# Designing a nanobody against a bacterial TIGR01212 family radical SAM protein

The target is a TIGR01212 family radical SAM protein from bacteria: MRTLYDEALAEEDVIGLSIGTRPDCLAPETIALLKEYSQKYHVWLELGLQSVHDKTLQLINRGHNFQQFLDAVRACAGGSLNICVHIIIGLPGESDKDVLQTAQSIAALPINGIKIHSLLALEGTTLGEMYKKESIKLISKEKYVSLVADVLEILPSTMVIQRLTADGYRDIFLAPGWAMNKLDVLNSINKELERRDSYQGKHYR

The starting nanobody (VHH), numbered sequentially rather than by an antibody scheme: EVQLVESGGGLVQTGDSLRLSCAASGSGFSINAAAWFRQAPGKQRELVARVDSGGSTTYADFAKVRFTISRDTAKQTVYLQMSSLRPEDTAVYYCAVVPFIRPYWGQGTQVTVSS

Computed backbone of the complex, before any changes:
Amino acid sequence: MRTLYDEALAEEDVIGLSIGTRPDCLAPETIALLKEYSQKYHVWLELGLQSVHDKTLQLINRGHNFQQFLDAVRACAGGSLNICVHIIIGLPGESDKDVLQTAQSIAALPINGIKIHSLLALEGTTLGEMYKKESIKLISKEKYVSLVADVLEILPSTMVIQRLTADGYRDIFLAPGWAMNKLDVLNSINKELERRDSYQGKHYR
Amino acid sequence: EVQLVESGGGLVQTGDSLRLSCAASGSGFSINAAAWFRQAPGKQRELVARVDSGGSTTYADFAKVRFTISRDTAKQTVYLQMSSLRPEDTAVYYCAVVPFIRPYWGQGTQVTVSS
Repeated sequence: MRTLYDEALAEEDVIGLSIGTRPDCLAPETIALLKEYSQKYHVWLELGLQSVHDKTLQLINRGHNFQQFLDAVRACAGGSLNICVHIIIGLPGESDKDVLQTAQSIAALPINGIKIHSLLALEGTTLGEMYKKESIKLISKEKYVSLVADVLEILPSTMVIQRLTADGYRDIFLAPGWAMNKLDVLNSINKELERRDSYQGKHYR
Repeated sequence: EVQLVESGGGLVQTGDSLRLSCAASGSGFSINAAAWFRQAPGKQRELVARVDSGGSTTYADFAKVRFTISRDTAKQTVYLQMSSLRPEDTAVYYCAVVPFIRPYWGQGTQVTVSS
């Protein structure tokens, strides 16, 4: 682990490090190493949460529960290590209220950044097969934009918004078609906040 | 963390057979649903075959007759038996563990079919 990090940081132009992982995959020695490097370099640790709801996490086979995420955040918090959380909006079985509960939980934690995107149907996945069989309906662009705006209003203004759109998986992408037009989605979110006369943190408590 | 290691690729001639293997290791993760994908140079990655958690299989049209996916859940291993190989089957073949919403990929194994 240290050797791999040392090699990445030995490049002349590298001034930081970003590591993504699941909450259940962090060993204590890995956390200690990341905290050590964060004293000299700009280090981000991305934790894939997706949802705070254990029923949803079980349905999508995440391999962790919300308590494990909390434990990971507590173990990593403090000092110079930056924590980014990743969530998905439009997960099967989740209502608007469920999404907002995830946002409220994140807002109450020592988390420095967030990545948000919509649920994607991908070739070869169980969800992808359900989509092709027309046994599941994916979130609309309008609903996604509305929920992202709601989430942004709840998050503290100091939290870095690292992403609001889906990225990757173009070669196995099935749906929803609107998710691939990232600029249009971003413009729509900005227009929705403007329509509301609103901004990140407006409802943060 | 799950690690997926593909093997069995190589250079073969048109009409030959190959069996690709994919071994999974790692805590808290089992091969319940798995797939093989392939990517030829300059082309998009495409599904070859999928086996779901119940054992049902799905094949791309080009693979339905010539390829067979199987798994051994006790060994945490997935197989792709390829027969009657053609030059257009030349690609990097990727094993994937395919949970509900996104795949986890292996590093890939090269299959090259000469005429």

Nothing here is measured in an assay; all structures and effects on binding are a model's predictions.

## Trial 1: F29D and R50V

With F29D in the binder's CDR1 and R50V in its CDR2, the modelled interface deteriorates. One replacement trades an aromatic ring for a negative charge, and the other removes a long, positive side chain. Neither design is placed reliably on the target, so contacts cannot explain the loss. The starting sequence remains the working design.

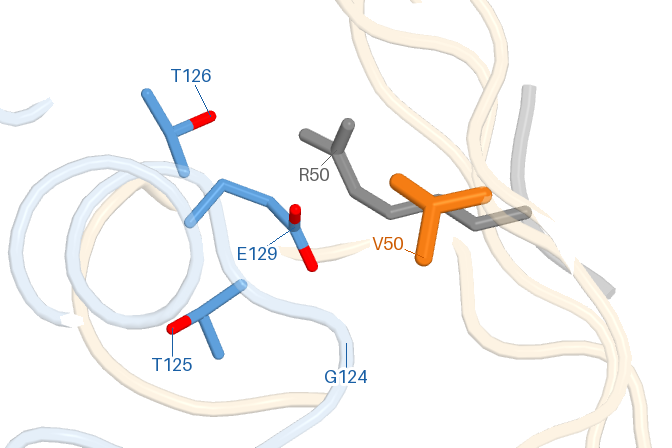
R50V near target G124, T125, T126 and E129, with the old side chain gray, the new one orange and target residues blue. The close-ups each come from a single predicted structure, whose polar contacts are dashed; the description keeps to bonds found in a majority of the models.

## Trial 2: I101V and R102D

The CDR3 replacements I101V and R102D leave predicted binding about the same. They shorten a hydrophobic side chain and reverse a charge, but the binder's placement is uncertain before and after, so we learn little about either position. Neither is kept.

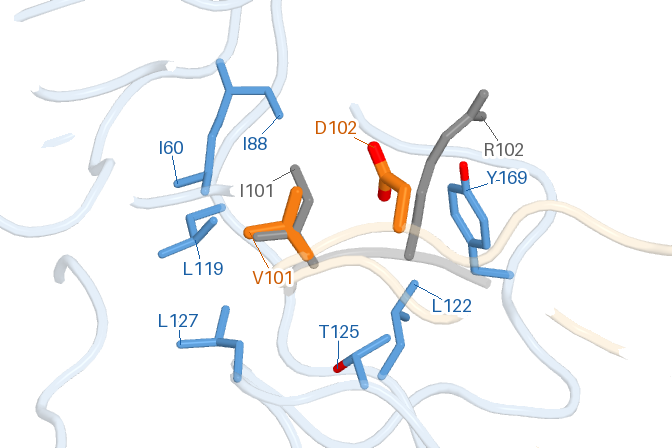
I101V and R102D with target I60, L119, L122 and Y169.

## Trial 3: F100N

Carrying F100N in CDR3, the nanobody is predicted to bind more weakly. A small polar amide offers less surface to bury than a phenyl ring, which may matter, although there is no dependable pose in which to check this. F100 stays.

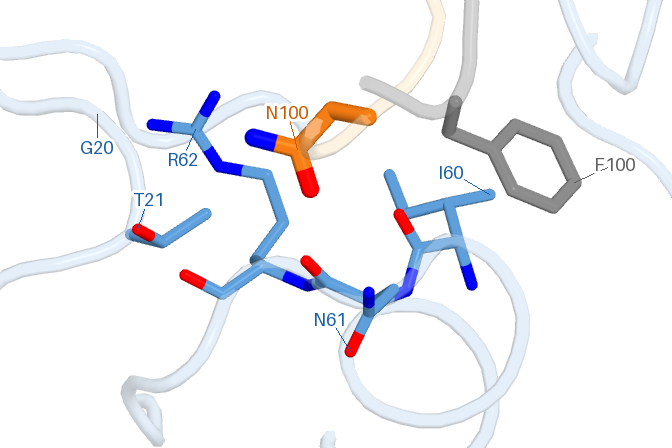
F100N near target I60, N61 and R62, with the old binder laid onto the new pose.

## Trial 4: P99T

The replacement is P99T in CDR3, and the modelled interface improves. The binder now settles into a defined pose, with T99 lightly touching target I60, N61, T125 and T126.

Such faint contacts seem too little to explain the gain. Proline restricts the backbone and lacks an amide hydrogen, so a plausible inference is that threonine lets the loop take a shape that fits the target. P99T enters the working design.

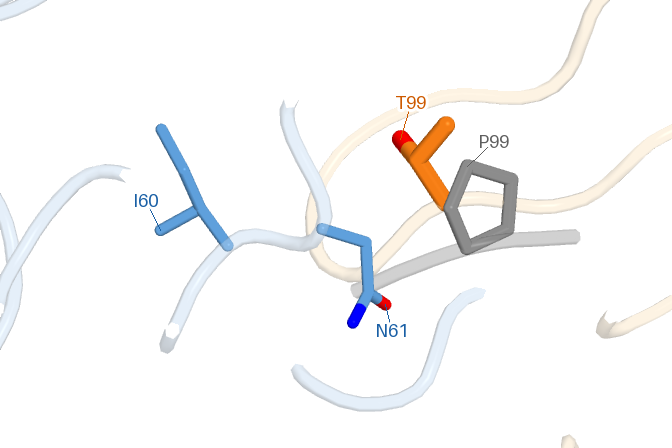
P99T beside target I60 and N61.

## Trial 5: R102S

R102S in CDR3 makes little difference to the modelled interface. Binder R102 hydrogen-bonds to target Y169, whereas the shorter serine only grazes target L122, T125 and Y169. Meanwhile, R45 in the binder's framework gains packing against target D171. Either the hydrogen bond is worth little or the new packing offsets its loss. The working design keeps R102.

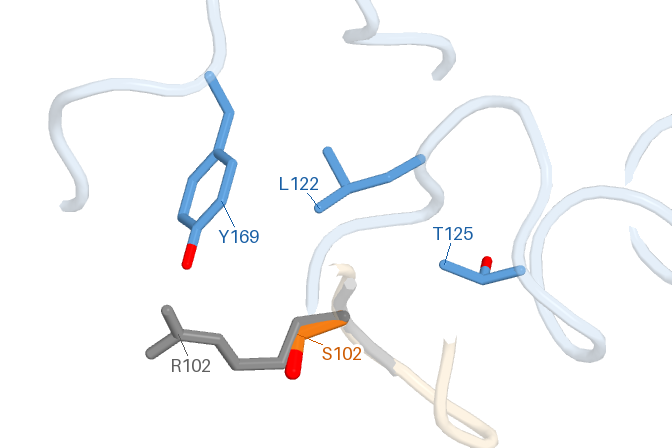
R102S with target L122, T125 and Y169.

## Trial 6: F100T and R102V

When F100T and R102V are made together in CDR3, the modelled interface deteriorates sharply. In the working design, F100 nestles against target L59, I60, P92, T126, L127 and M130, a mostly hydrophobic patch, and its backbone hydrogen-bonds to target N61 and the backbone of T126 and L127. Binder R102 bonds to target Y169. The variant has no reliable pose at all.

Threonine is probably too small and polar to stand in for the ring. Since R102S is tolerated, F100T is the likelier cause, though valine at 102 is not tested alone. Both are discarded.

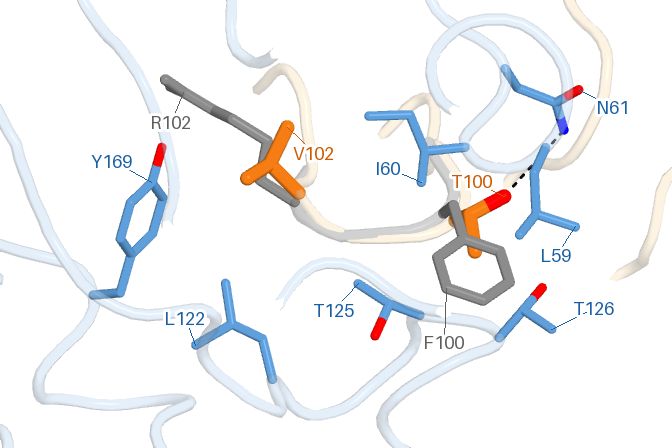
F100T and R102V with target L59, I60, T126 and Y169.

## Trial 7: I31R

With I31R in CDR1, the design is predicted to bind more tightly. Isoleucine makes no lasting contact with the target, while arginine just reaches target R62. A glancing encounter between positive side chains is no obvious source of attraction, so the contacts leave this gain unexplained. I31R joins P99T in the working design.

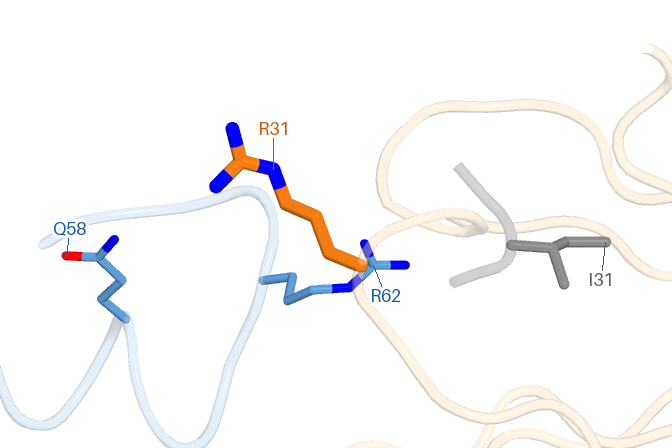
I31R near target Q58 and R62, with the old binder superimposed on the new pose.

## Trial 8: T99Y and R102Y

T99Y and R102Y put tyrosines into CDR3, and the modelled interface deteriorates. Binder T99 brushes target I60, T125 and T126; the much larger Y99 still only brushes target R22, N61, T125 and T126. At binder position 102, packing against target Y169 takes the place of the hydrogen bond. The ring at 99 may add bulk without finding a pocket, but the two effects cannot be separated. Neither replacement is carried forward.

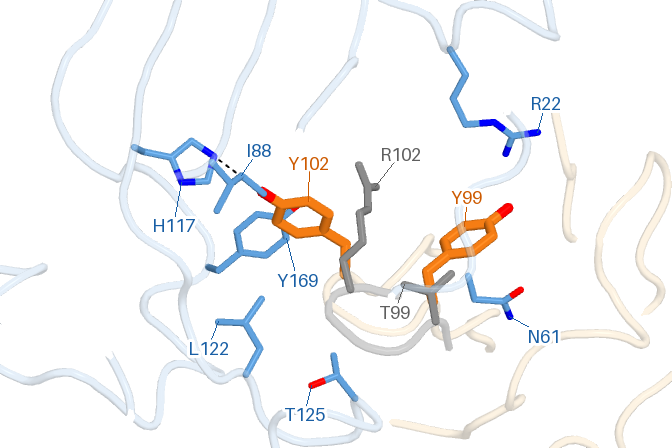
T99Y and R102Y with target R22, N61, T125 and Y169.

## Trial 9: V98A

After V98A in CDR3, predicted binding is essentially unchanged. Valine rests against target T125, while alanine makes only slight contact with target G124 and T125. Trimming the side chain has no clear cost, which suggests that valine's packing contributes little. V98 remains in the working design.

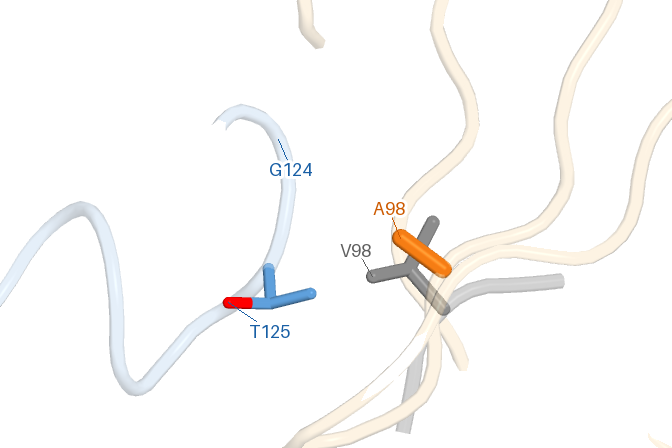
V98A beside target G124 and T125.

## Trial 10: S27R and P103S

Combining S27R in CDR1 with P103S in CDR3 gives a design predicted to bind more weakly. Binder position 27 has no persistent target contact in either version. Binder P103 lies against target Y169 and I172, whereas serine merely skims target E123 and T125. Nearby, binder V98 shifts its packing from target T125 to G124, and binder T99 gains a backbone hydrogen bond with target T126.

Losing the proline ring's nonpolar contacts is a reasonable explanation, though S27R may contribute. Both replacements are dropped.

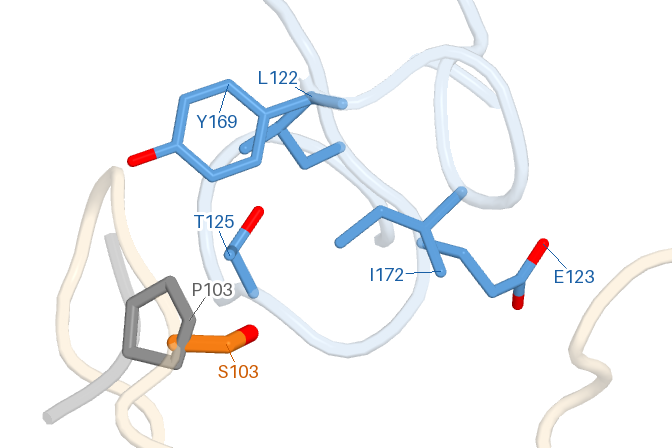
P103S with target E123, T125, Y169 and I172.

## Trial 11: T99L

On making T99L in CDR3, the modelled interface deteriorates. Leucine keeps threonine's light contacts with target T125 and T126 but loses the one with I60, so the extra hydrophobic bulk buys no packing. Taken with the proline and tyrosine variants, this suggests that the position suits a small, polar residue with a free backbone amide. T99 is retained.

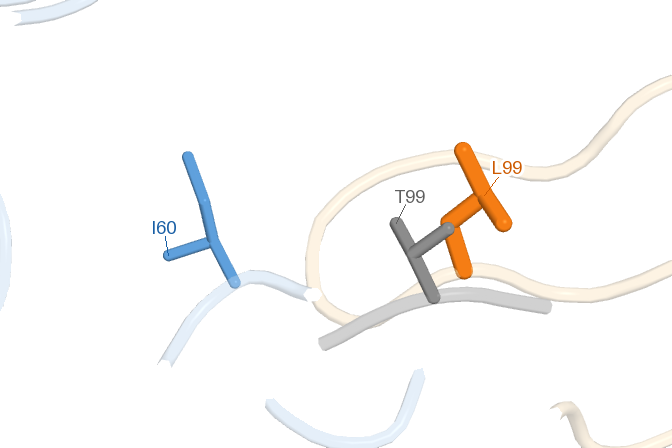
T99L next to target I60.

## Trial 12: R31V

R31V in CDR1 leaves the modelled interface about as good as before. Arginine's faint contact with target R62 disappears, and valine makes no steady contact of its own. The gain from I31R is therefore hard to credit to positive charge or to touching R62, and the contacts do not show why isoleucine fares worse. The working design keeps R31.

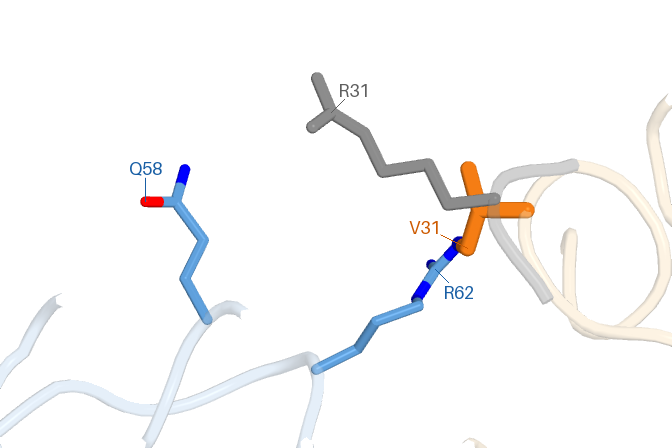
R31V near target Q58 and R62.

## Trial 13: R50H and F100H

With R50H in CDR2 and F100H in CDR3, the nanobody is predicted to bind far more weakly. Binder R50 lies along target G124 and E129 and hydrogen-bonds to T126 and the backbone of G124. Binder F100 covers the hydrophobic patch around target I60, L127 and M130. With the histidines, the binder can no longer be placed with confidence.

Histidine lacks arginine's reach and is more polar than phenylalanine, so either replacement could be damaging, and this trial cannot apportion the loss. Neither is kept.

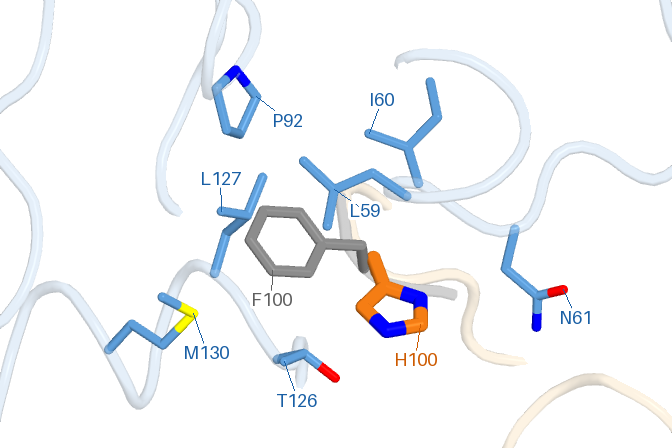
F100H among target L59, I60, P92, T126, L127 and M130.

## Trial 14: F29L

The CDR1 replacement F29L has no appreciable effect on predicted binding. Neither side chain engages the target consistently, and exchanging one hydrophobic residue for another may preserve any role within the loop. F29 stays.

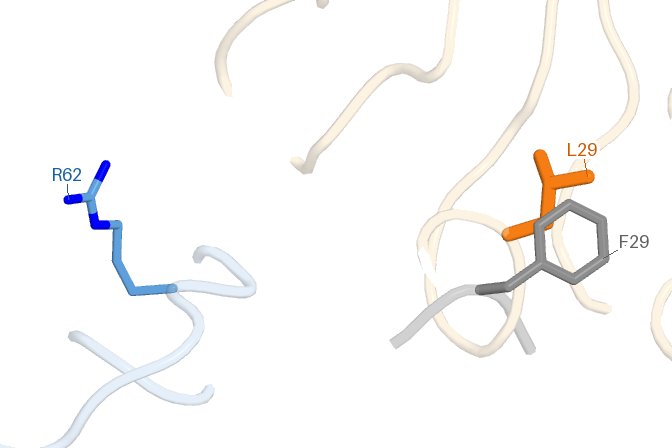
F29L with target R62.

## Trial 15: V98L and I101D

V98L and I101D are made together in CDR3, and the modelled interface improves. Leucine extends valine's packing on target T125 to include G124. Aspartate keeps isoleucine's contact with target L119 but gives up I60, and binder R50 loses its hydrogen bond to target T126.

A longer side chain at 98 may cover the target loop better, since glycine leaves the backbone accessible. Aspartate gains no evident charge partner, but neither replacement is tested alone, so the credit belongs to the pair. Both enter the working design.

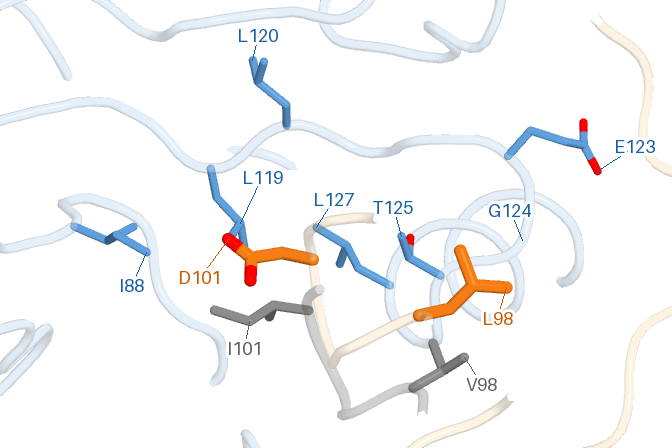
V98L and I101D with target L119, G124, T125 and L127.

## Trial 16: A34V

With A34V in CDR1, the modelled interface holds steady. Neither alanine nor valine makes sustained contact with the target, and the binder appears to accommodate the added bulk. The working design retains A34.

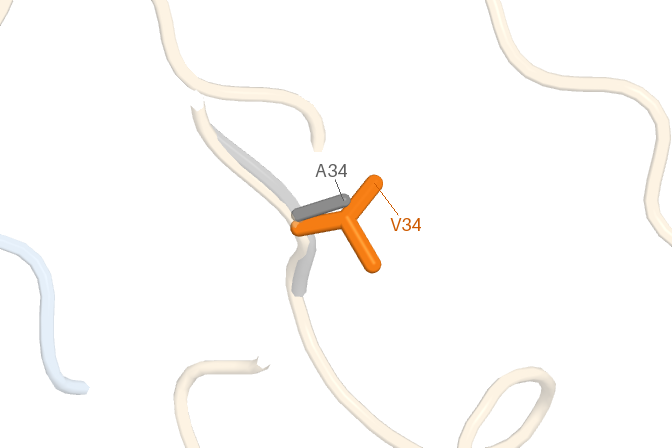
A34V, with no target residue close enough to draw.

## Trial 17: L98M and D101N

Following L98M and D101N in CDR3, the design is predicted to bind more tightly. Methionine sits against target G124 and T125 as leucine does, and asparagine preserves the packing on target L119. The new contact lies elsewhere, in a hydrogen bond from binder R31 to the backbone of target N61.

Flexible methionine may fit the loop more easily, and a neutral amide may cost less than a carboxylate beside target L119. Both are inferences, and the pair is carried forward together.

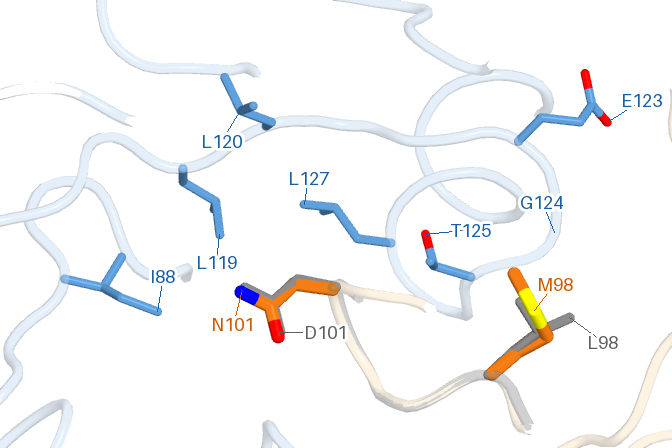
L98M and D101N with target I88, L119, G124 and T125.

## The final design

The best design carries I31R, V98M, P99T and I101N, and is predicted to bind far more tightly than the start, with a confidently modelled interface.

Its sequence is: EVQLVESGGGLVQTGDSLRLSCAASGSGFSRNAAAWFRQAPGKQRELVARVDSGGSTTYADFAKVRFTISRDTAKQTVYLQMSSLRPEDTAVYYCAVMTFNRPYWGQGTQVTVSS

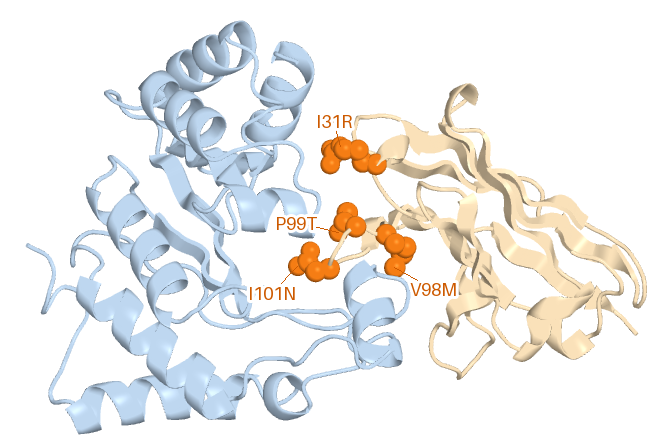
The final complex, with the target pale blue, the binder pale orange and side chains that differ from the start as orange spheres.

## What this target wants from a binder

The predictions favor a CDR3 built around a large hydrophobic ring at position 100. Binder F100 packs against target I60, P92, T126, L127 and M130 and pairs its backbone with T126 and L127. Beside it they favor a small polar residue, T99, whose backbone also bonds to target T126. The best flanking combination tried is flexible M98 over target G124 and T125 with neutral N101 against target L119.

Around this core, binder R50 hydrogen-bonds to target G124 and T126, and binder P103 supplies nonpolar packing on target Y169 and I172. The framework adds contacts that no trial tests: F37 and L47 meet target E123, F37 and W105 meet target I172, and Q44 and R45 meet target D171, with R45 forming a salt bridge. Binder R31 and R102 make hydrogen bonds in the final model, although earlier designs tolerate valine and serine at those respective positions.

The predictions disfavor proline or bulky residues at binder position 99 and smaller, polar residues at 100. Replacing R50 or P103 also looks risky, though that evidence comes only from paired replacements.